The starting design is a 64-residue minibinder that rests mainly its first and third helices against small ribosomal subunit protein bS16.

Target sequence: MIKLRLKRFGKKREASFRLVACNSTSRRDGRPLQELGFYNPRTKETRLDAEALRVRLSQGAQPTDAVRFLLEKGGLLEKTVRPAETIGKLKQAAAREAAVKQAAKDAAEAKAAAANESDDSGTDSTES

Starting design: GHESPAERYERAFTGLVRILEDFDYGSYEEAMARAYRIADENPDSPDIQYLAAMLLRRVAREAQ

Predicted complex (target, then binder):
Amino acid sequence: MIKLRLKRFGKKREASFRLVACNSTSRRDGRPLQELGFYNPRTKETRLDAEALRVRLSQGAQPTDAVRFLLEKGGLLEKTVRPAETIGKLKQAAAREAAVKQAAKDAAEAKAAAANESDDSGTDSTES
Amino acid sequence: GHESPAERYERAFTGLVRILEDFDYGSYEEAMARAYRIADENPDSPDIQYLAAMLLRRVAREAQ
């Protein structure tokens, strides 16, 4: 699977980013397969190789959310987040989902511990 | 002196991108807290608000 990601370059306090294609199984710091764009956050200069990006996307390349932001801004993808969505609603939804997941994890751990006690007689030390 | 608007945006963008690119290595709670702080510090930047919202939507989906 091919991923599209941002790699940071540039000087201290003058970061710039290159949009690259890389293999999802390769190391993160490995050499990219292709450079596909550039973004300077201080000037907001954006350069996208639209033709090469369209080819990679048609082949199933998966953009990270940071890359998706640039692609949406450049018109290569449709926007996924509406401006009317509030951070407060997203904060509340994310907190609720995390609490539910943690409660389910705690319940599964308690159930697993109870099963171990019945199977293992607690310690399984041969002392008894 | 104070940080220019361009320097503030660059710092906020870089901070959010770092979270978005390295999300698998941090806890959901830490990622959310950092994203909220960056968004709160940059209320007048539509791009920063959008990036923060993308991260928070991803956290909500991944928490399922």

On binder helix 1, Phe13 sits among target Leu6, Phe17, Tyr39, Pro41 and Phe69. Helix 3 runs across target Asp65, Phe69, Val81 and Ile87, while helix 2 reaches target Lys91.

All structures and outcomes here are computed predictions, and real binding may differ. Each variant alters the working design, the best binder so far, and its changes carry forward only if it ranks better.

## Variant 1

Binder Tyr50 contacts target Phe69 and hydrogen-bonds to Glu72 and the Thr80 and Val81 backbone; binder Glu62 has no steady partner. What do p.Tyr50Ser and p.Glu62Trp do?

Prediction: The ranking holds. Ser50 keeps only target Phe69, but binder Gln49 and Met54 pick up target Pro83 and Val81, respectively, perhaps compensating.

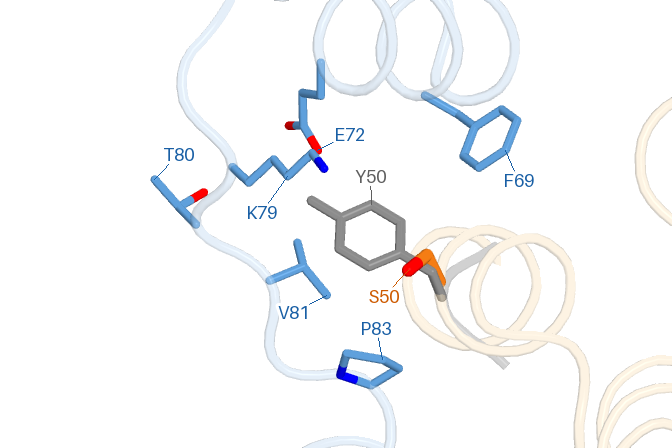
p.Tyr50Ser near target Phe69, Glu72 and Val81, with the old side chain gray, the new orange and target residues blue. The close-ups each come from a single predicted structure, whose polar contacts are dashed; only those that persist from model to model count as bonds in the text.

## Variant 2

How do p.Tyr50Trp and p.Glu62Gln fare at the same positions, with a larger ring beside target Phe69 and Glu72?

Prediction: The predicted effect is neutral. Trp50 keeps both neighbours and adds target Lys73, Lys79 and Pro83, which may offset losing tyrosine's backbone hydrogen bonds.

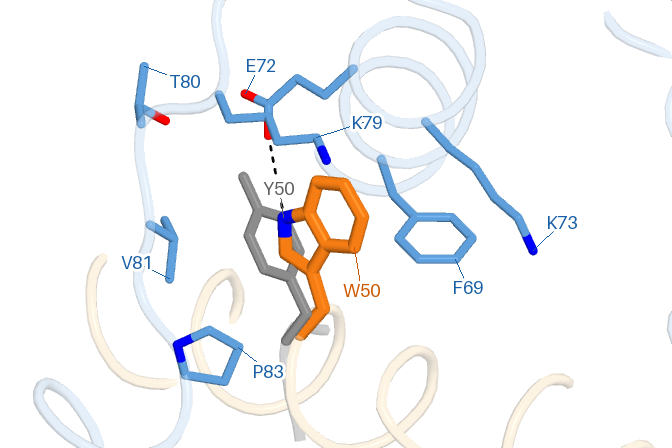
p.Tyr50Trp among target Phe69, Glu72, Lys73, Lys79 and Pro83.

## Variant 3

Binder Asp24 grazes target Arg28, and binder Asp40 forms a salt bridge with target Lys91. What follows from p.Asp24Glu and p.Asp40Leu?

Prediction: Predicted affinity stays level. Glu24 finds no lasting contact and uncharged Leu40 only brushes Lys91, suggesting that this bridge contributes little.

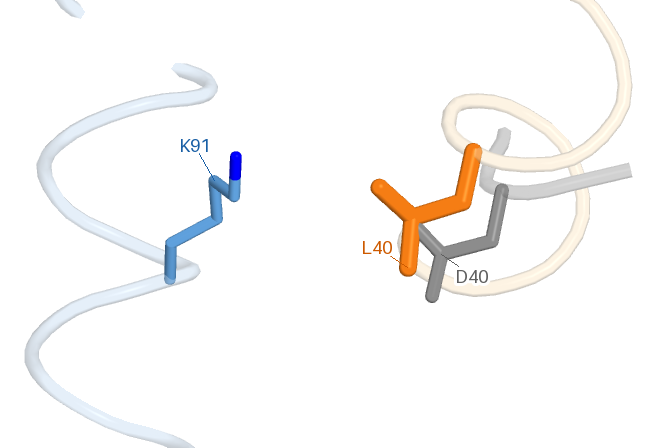
p.Asp40Leu beside target Lys91.

## Variant 4

Binder Tyr9 hydrogen-bonds to target Tyr39 and lies against Pro41 and Lys44. Binder Asp22 pairs with target Arg28, and binder Gln49 skims target Ile87. What about p.Tyr9Trp, p.Asp22Asn and p.Gln49Asn?

Prediction: This variant ranks worse. Trp9 retains tyrosine's partners and Asn49 meets Ile87, but the Arg28 salt bridge disappears, as does that between binder Asp47 and target Lys44. Lost charge pairing may be responsible.

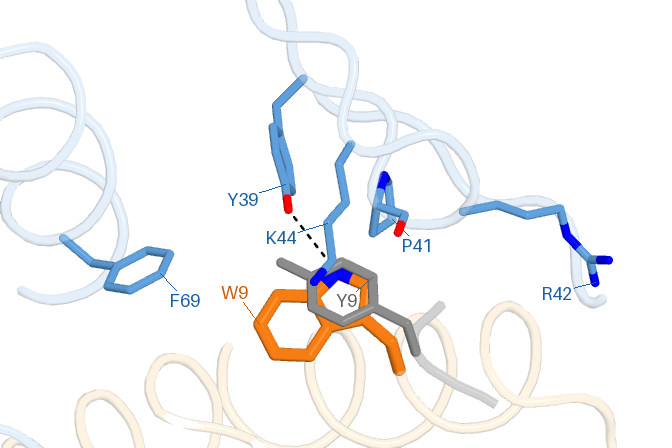
p.Tyr9Trp near target Tyr39, Pro41 and Lys44.

## Variant 5

Binder Glu21 contacts target Arg5 and hydrogen-bonds to Leu6 and Thr64; binder Tyr36 rests on target Ile87 and Lys91. Where do p.Glu21Arg and p.Tyr36Gln lead?

Prediction: There is no clear gain or loss. Arg21 gives up those hydrogen bonds, and Gln36 keeps only Lys91. New helix 3 contacts with target Thr80 and Val81 may balance this.

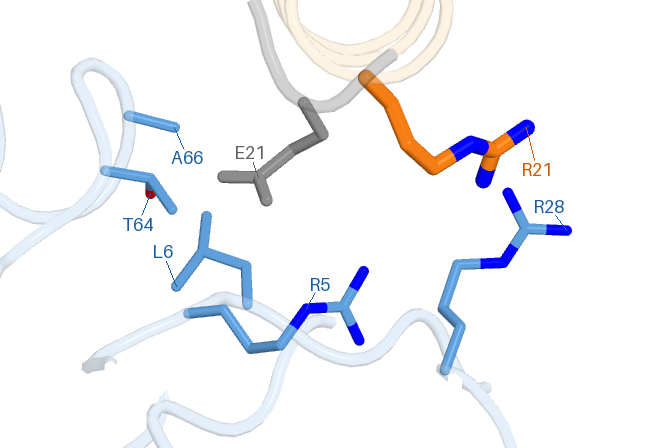
p.Glu21Arg near target Arg5, Leu6 and Thr64.

## Variant 6

Binder Tyr28 has no steady target partner, whereas Arg58 forms a salt bridge with target Asp65. What happens with p.Tyr28Gln and p.Arg58His?

Prediction: The variant ranks about the same. His58 hydrogen-bonds to Asp65, so a full salt bridge seems optional here.

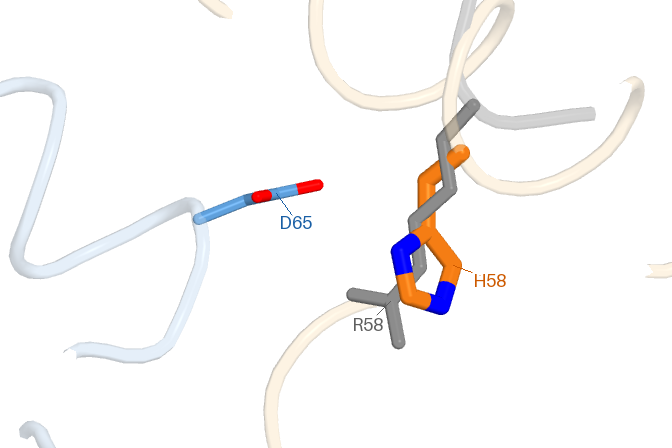
p.Arg58His beside target Asp65.

## Variant 7

Binder Tyr9 and Arg58 engage target Tyr39 and Asp65, respectively, while binder Tyr25 lies in a loop off the interface. How do p.Tyr9Ile, p.Tyr25Phe and p.Arg58Ala compare?

Prediction: Predicted affinity is essentially unchanged. Ile9 and Ala58 hardly reach the target, and binder Asp47 trades its bridge to target Lys44 for a hydrogen bond to Tyr39. Neither Tyr9 nor Arg58 appears essential.

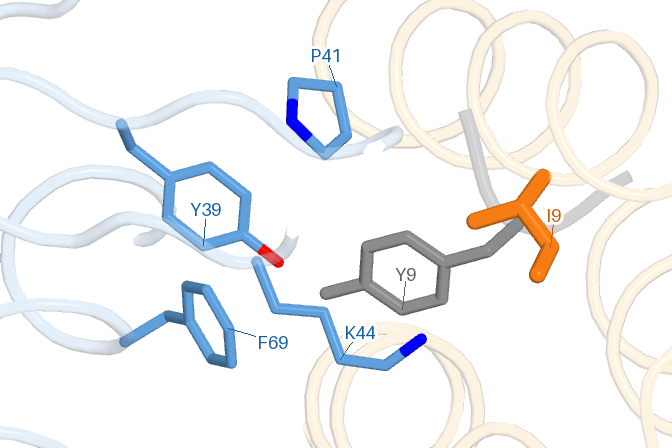
p.Tyr9Ile near target Tyr39, Pro41 and Lys44.

## Variant 8

On helix 3, Leu51 touches target Phe69, and binder Arg57 contacts target Val81 and the Thr80 backbone. What comes of p.Leu51Phe and p.Arg57Ala?

Prediction: This is a predicted gain, and both changes join the working design. Phe51 spans target Ala66 and Phe69, while Ala57 only grazes target Thr86 and Leu90. The larger ring plausibly fills this nonpolar patch better, though neither change is tested alone.

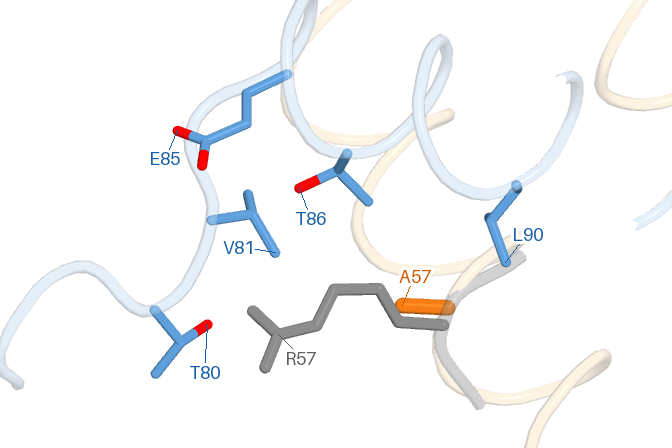
p.Arg57Ala near target Thr80, Val81, Thr86 and Leu90.

## Variant 9

Binder Phe13 occupies the hydrophobic cluster around target Phe17, and binder Tyr50 hydrogen-bonds to target Glu72 and Thr80. What if p.Phe13Tyr adds a hydroxyl and p.Tyr50Phe removes one?

Prediction: The predicted loss is large, and the binder can no longer be placed reliably. Since position 50 tolerated serine earlier, a polar group forced into Phe13's pocket is the likelier cause.

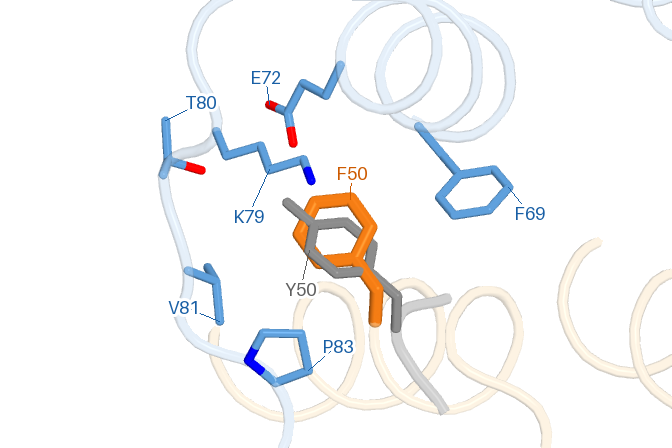
p.Tyr50Phe with target Phe69, Glu72 and Thr80.

## Variant 10

Those same binder rings both touch target Phe69. What is the effect of p.Phe13Val and p.Tyr50Glu?

Prediction: The variant ranks far worse, with no dependable binding arrangement. Valine may underfill the pocket, and glutamate may repel target Glu72; their shares cannot be separated.

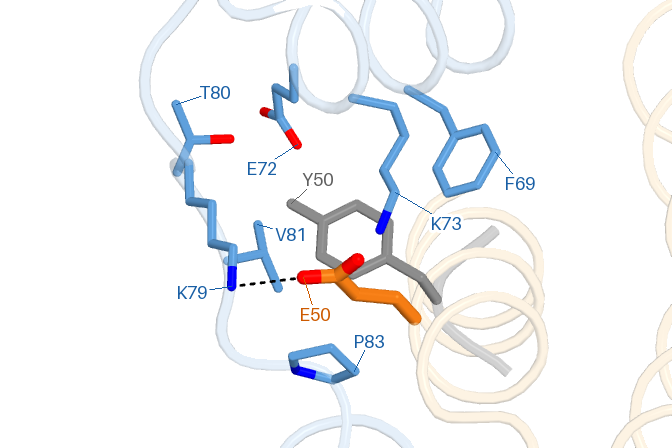
p.Tyr50Glu with target Phe69, Glu72 and Lys73.

## Variant 11

Binder Phe51 covers target Ala66 and Phe69, binder Met54 lies along target Asp65, Arg68 and Phe69, and binder Arg58 pairs with Asp65. How do p.Phe51Leu, p.Met54Ile and p.Arg58Asn fare?

Prediction: Predicted affinity decreases. Leu51 loses Ala66, Ile54 swaps Arg68 for target Val81, and Asn58 hydrogen-bonds to Asp65. Given position 58's earlier tolerance, the missing ring is a reasonable suspect.

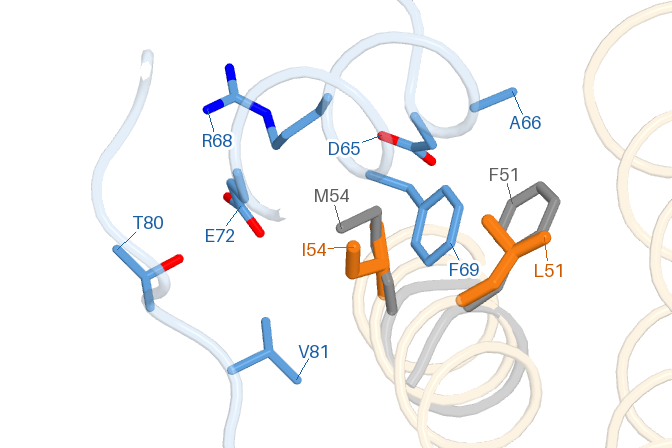
p.Met54Ile and p.Phe51Leu near target Asp65, Ala66, Phe69 and Val81.

## Variant 12

Binder Phe23 sits in a loop without steady target contact, and Met54 still meets target Asp65, Arg68 and Phe69. What do p.Phe23Arg and p.Met54Ile bring?

Prediction: The predicted effect is positive, so both are kept. Ile54 has methionine's partners and Arg23 has none, leaving no obvious local explanation. Elsewhere, binder Glu10 gains bonds to target Arg42 and the Glu14 backbone, possibly reflecting better seating.

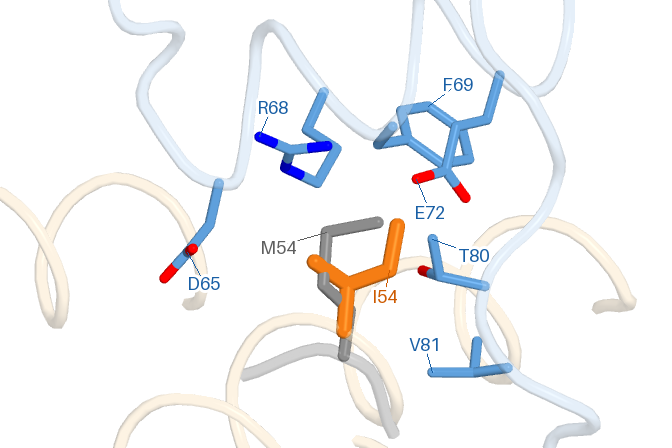
p.Met54Ile beside target Asp65, Arg68 and Phe69.

## Variant 13

Binder Pro46 is off the interface, Ile54 adjoins target Asp65, Arg68 and Phe69, and binder Ala57 skims target Val81, Thr86 and Leu90. What about p.Pro46Glu, p.Ile54Met and p.Ala57Arg?

Prediction: The ranking scarcely moves. Met54 adds Val81 and Arg57 hydrogen-bonds to target Thr80, but binder Phe51 and Ala53 lose some packing, perhaps cancelling any benefit.

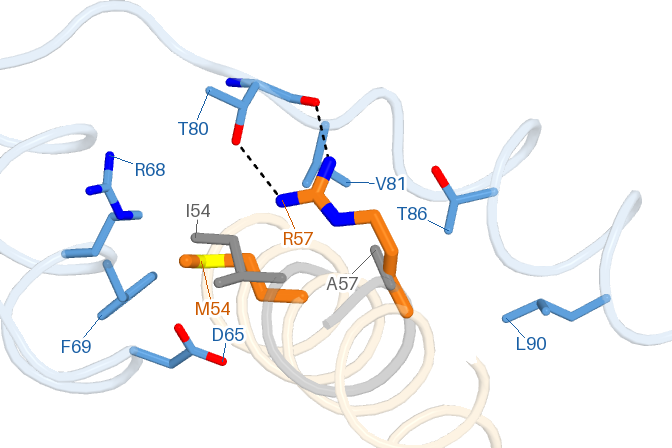
p.Ile54Met and p.Ala57Arg near target Phe69, Thr80 and Val81.

## Variant 14

Binder Ala6 brushes target Arg42, binder Leu20 rests on target Asp65 and Ala66, and binder Ala53 nestles among target Val81, Pro83, Thr86 and Ile87. What follows from p.Ala6Lys, p.Leu20His and p.Ala53His?

Prediction: The predicted effect is negative. Lys6 leans on Arg42, His20 leaves Ala66 and hydrogen-bonds to Asp65, and His53 bonds to the Ile87 backbone. Burying polar rings may cost more than these bonds repay.

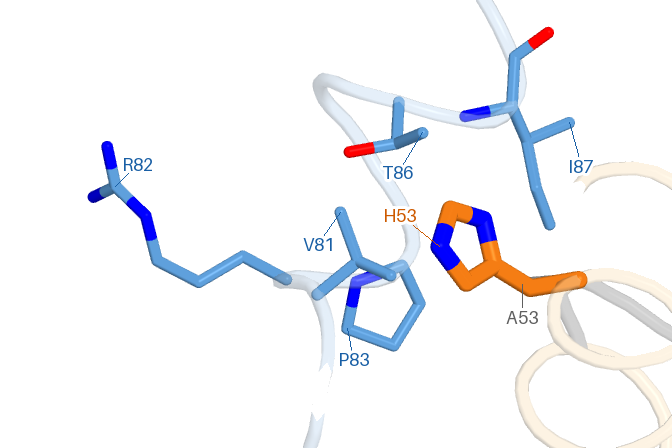
p.Ala53His among target Val81, Pro83, Thr86 and Ile87.

## Variant 15

Binder Phe51 now contacts target Asp65, Ala66 and Phe69, while binder Leu56 just reaches target Ile87 and Leu90. How do p.Phe51Met and p.Leu56His compare?

Prediction: The result is a predicted loss. His56 settles against Ile87 and Leu90, but Met51 keeps only Phe69. As with leucine, reduced coverage at position 51 may be the reason.

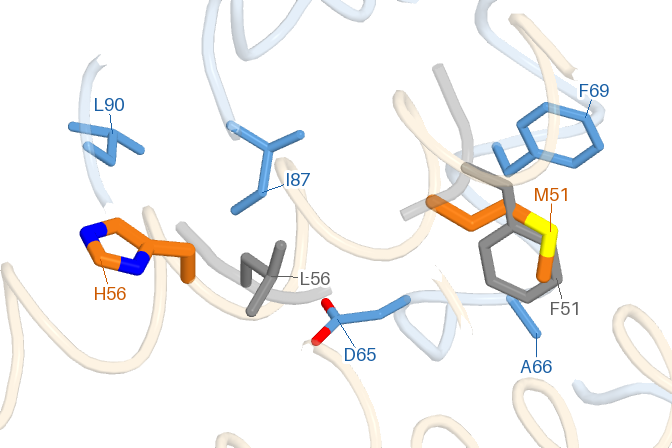
p.Phe51Met and p.Leu56His near target Ala66, Phe69, Ile87 and Leu90.

## Variant 16

Binder Gln49, Leu55 and Ala57 make glancing contacts around target Pro83, Asp65 and Val81, respectively. What happens with p.Gln49Tyr, p.Leu55Thr and p.Ala57Arg?

Prediction: Predicted affinity increases, and all three enter the working design. Tyr49 lies across target Pro83, Ala84 and Ile87, whereas Thr55 has no steady contact and Arg57 only marginal ones. A ring covering that nonpolar surface is the likeliest contributor, although no variant isolates it.

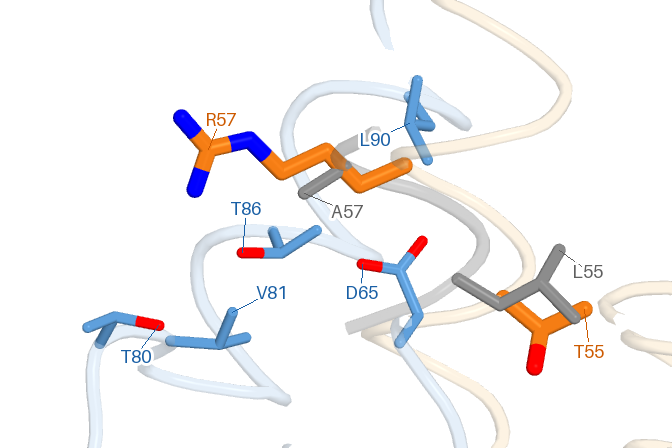
p.Ala57Arg and p.Leu55Thr near target Asp65, Thr80, Val81 and Leu90.

## What the predictions favor

Variant 16 is the best overall and ranks far better than the start. It carries p.Phe23Arg, p.Gln49Tyr, p.Leu51Phe, p.Met54Ile and p.Leu55Thr, with Arg57 restored.

Final design: GHESPAERYERAFTGLVRILEDRDYGSYEEAMARAYRIADENPDSPDIYYFAAITLRRVAREAQ

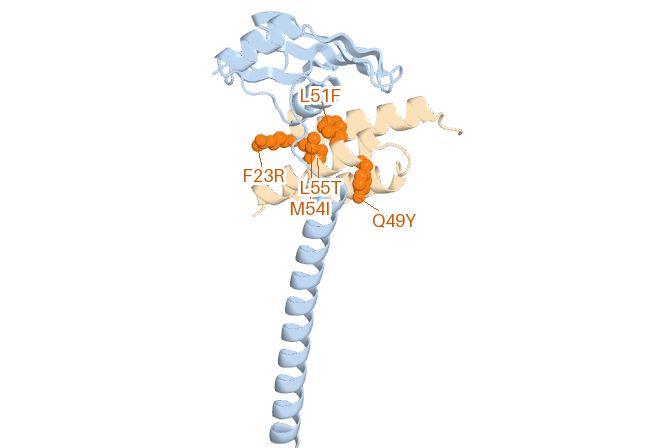
The final complex, with the target pale blue, the binder pale orange and side chains that differ from the start as orange spheres.

The predictions favor an interface carried by nonpolar packing. Binder Phe13 fills the cluster around target Phe17, binder Phe51 covers target Ala66 and Phe69, and binder Tyr49 extends over target Pro83 to Ile87. Isoleucine or methionine suits binder position 54, and Tyr50 packs broadly, although serine and tryptophan are tolerated in the starting background. Polar contacts from binder positions 21, 40 and 58 appear more negotiable.

Because the changes come in groups, the cautions are inferences. The predictions favor avoiding a smaller or more polar side chain at binder position 13, loss of the ring at 51, negative charge at 50, and histidine in place of Leu20 or Ala53.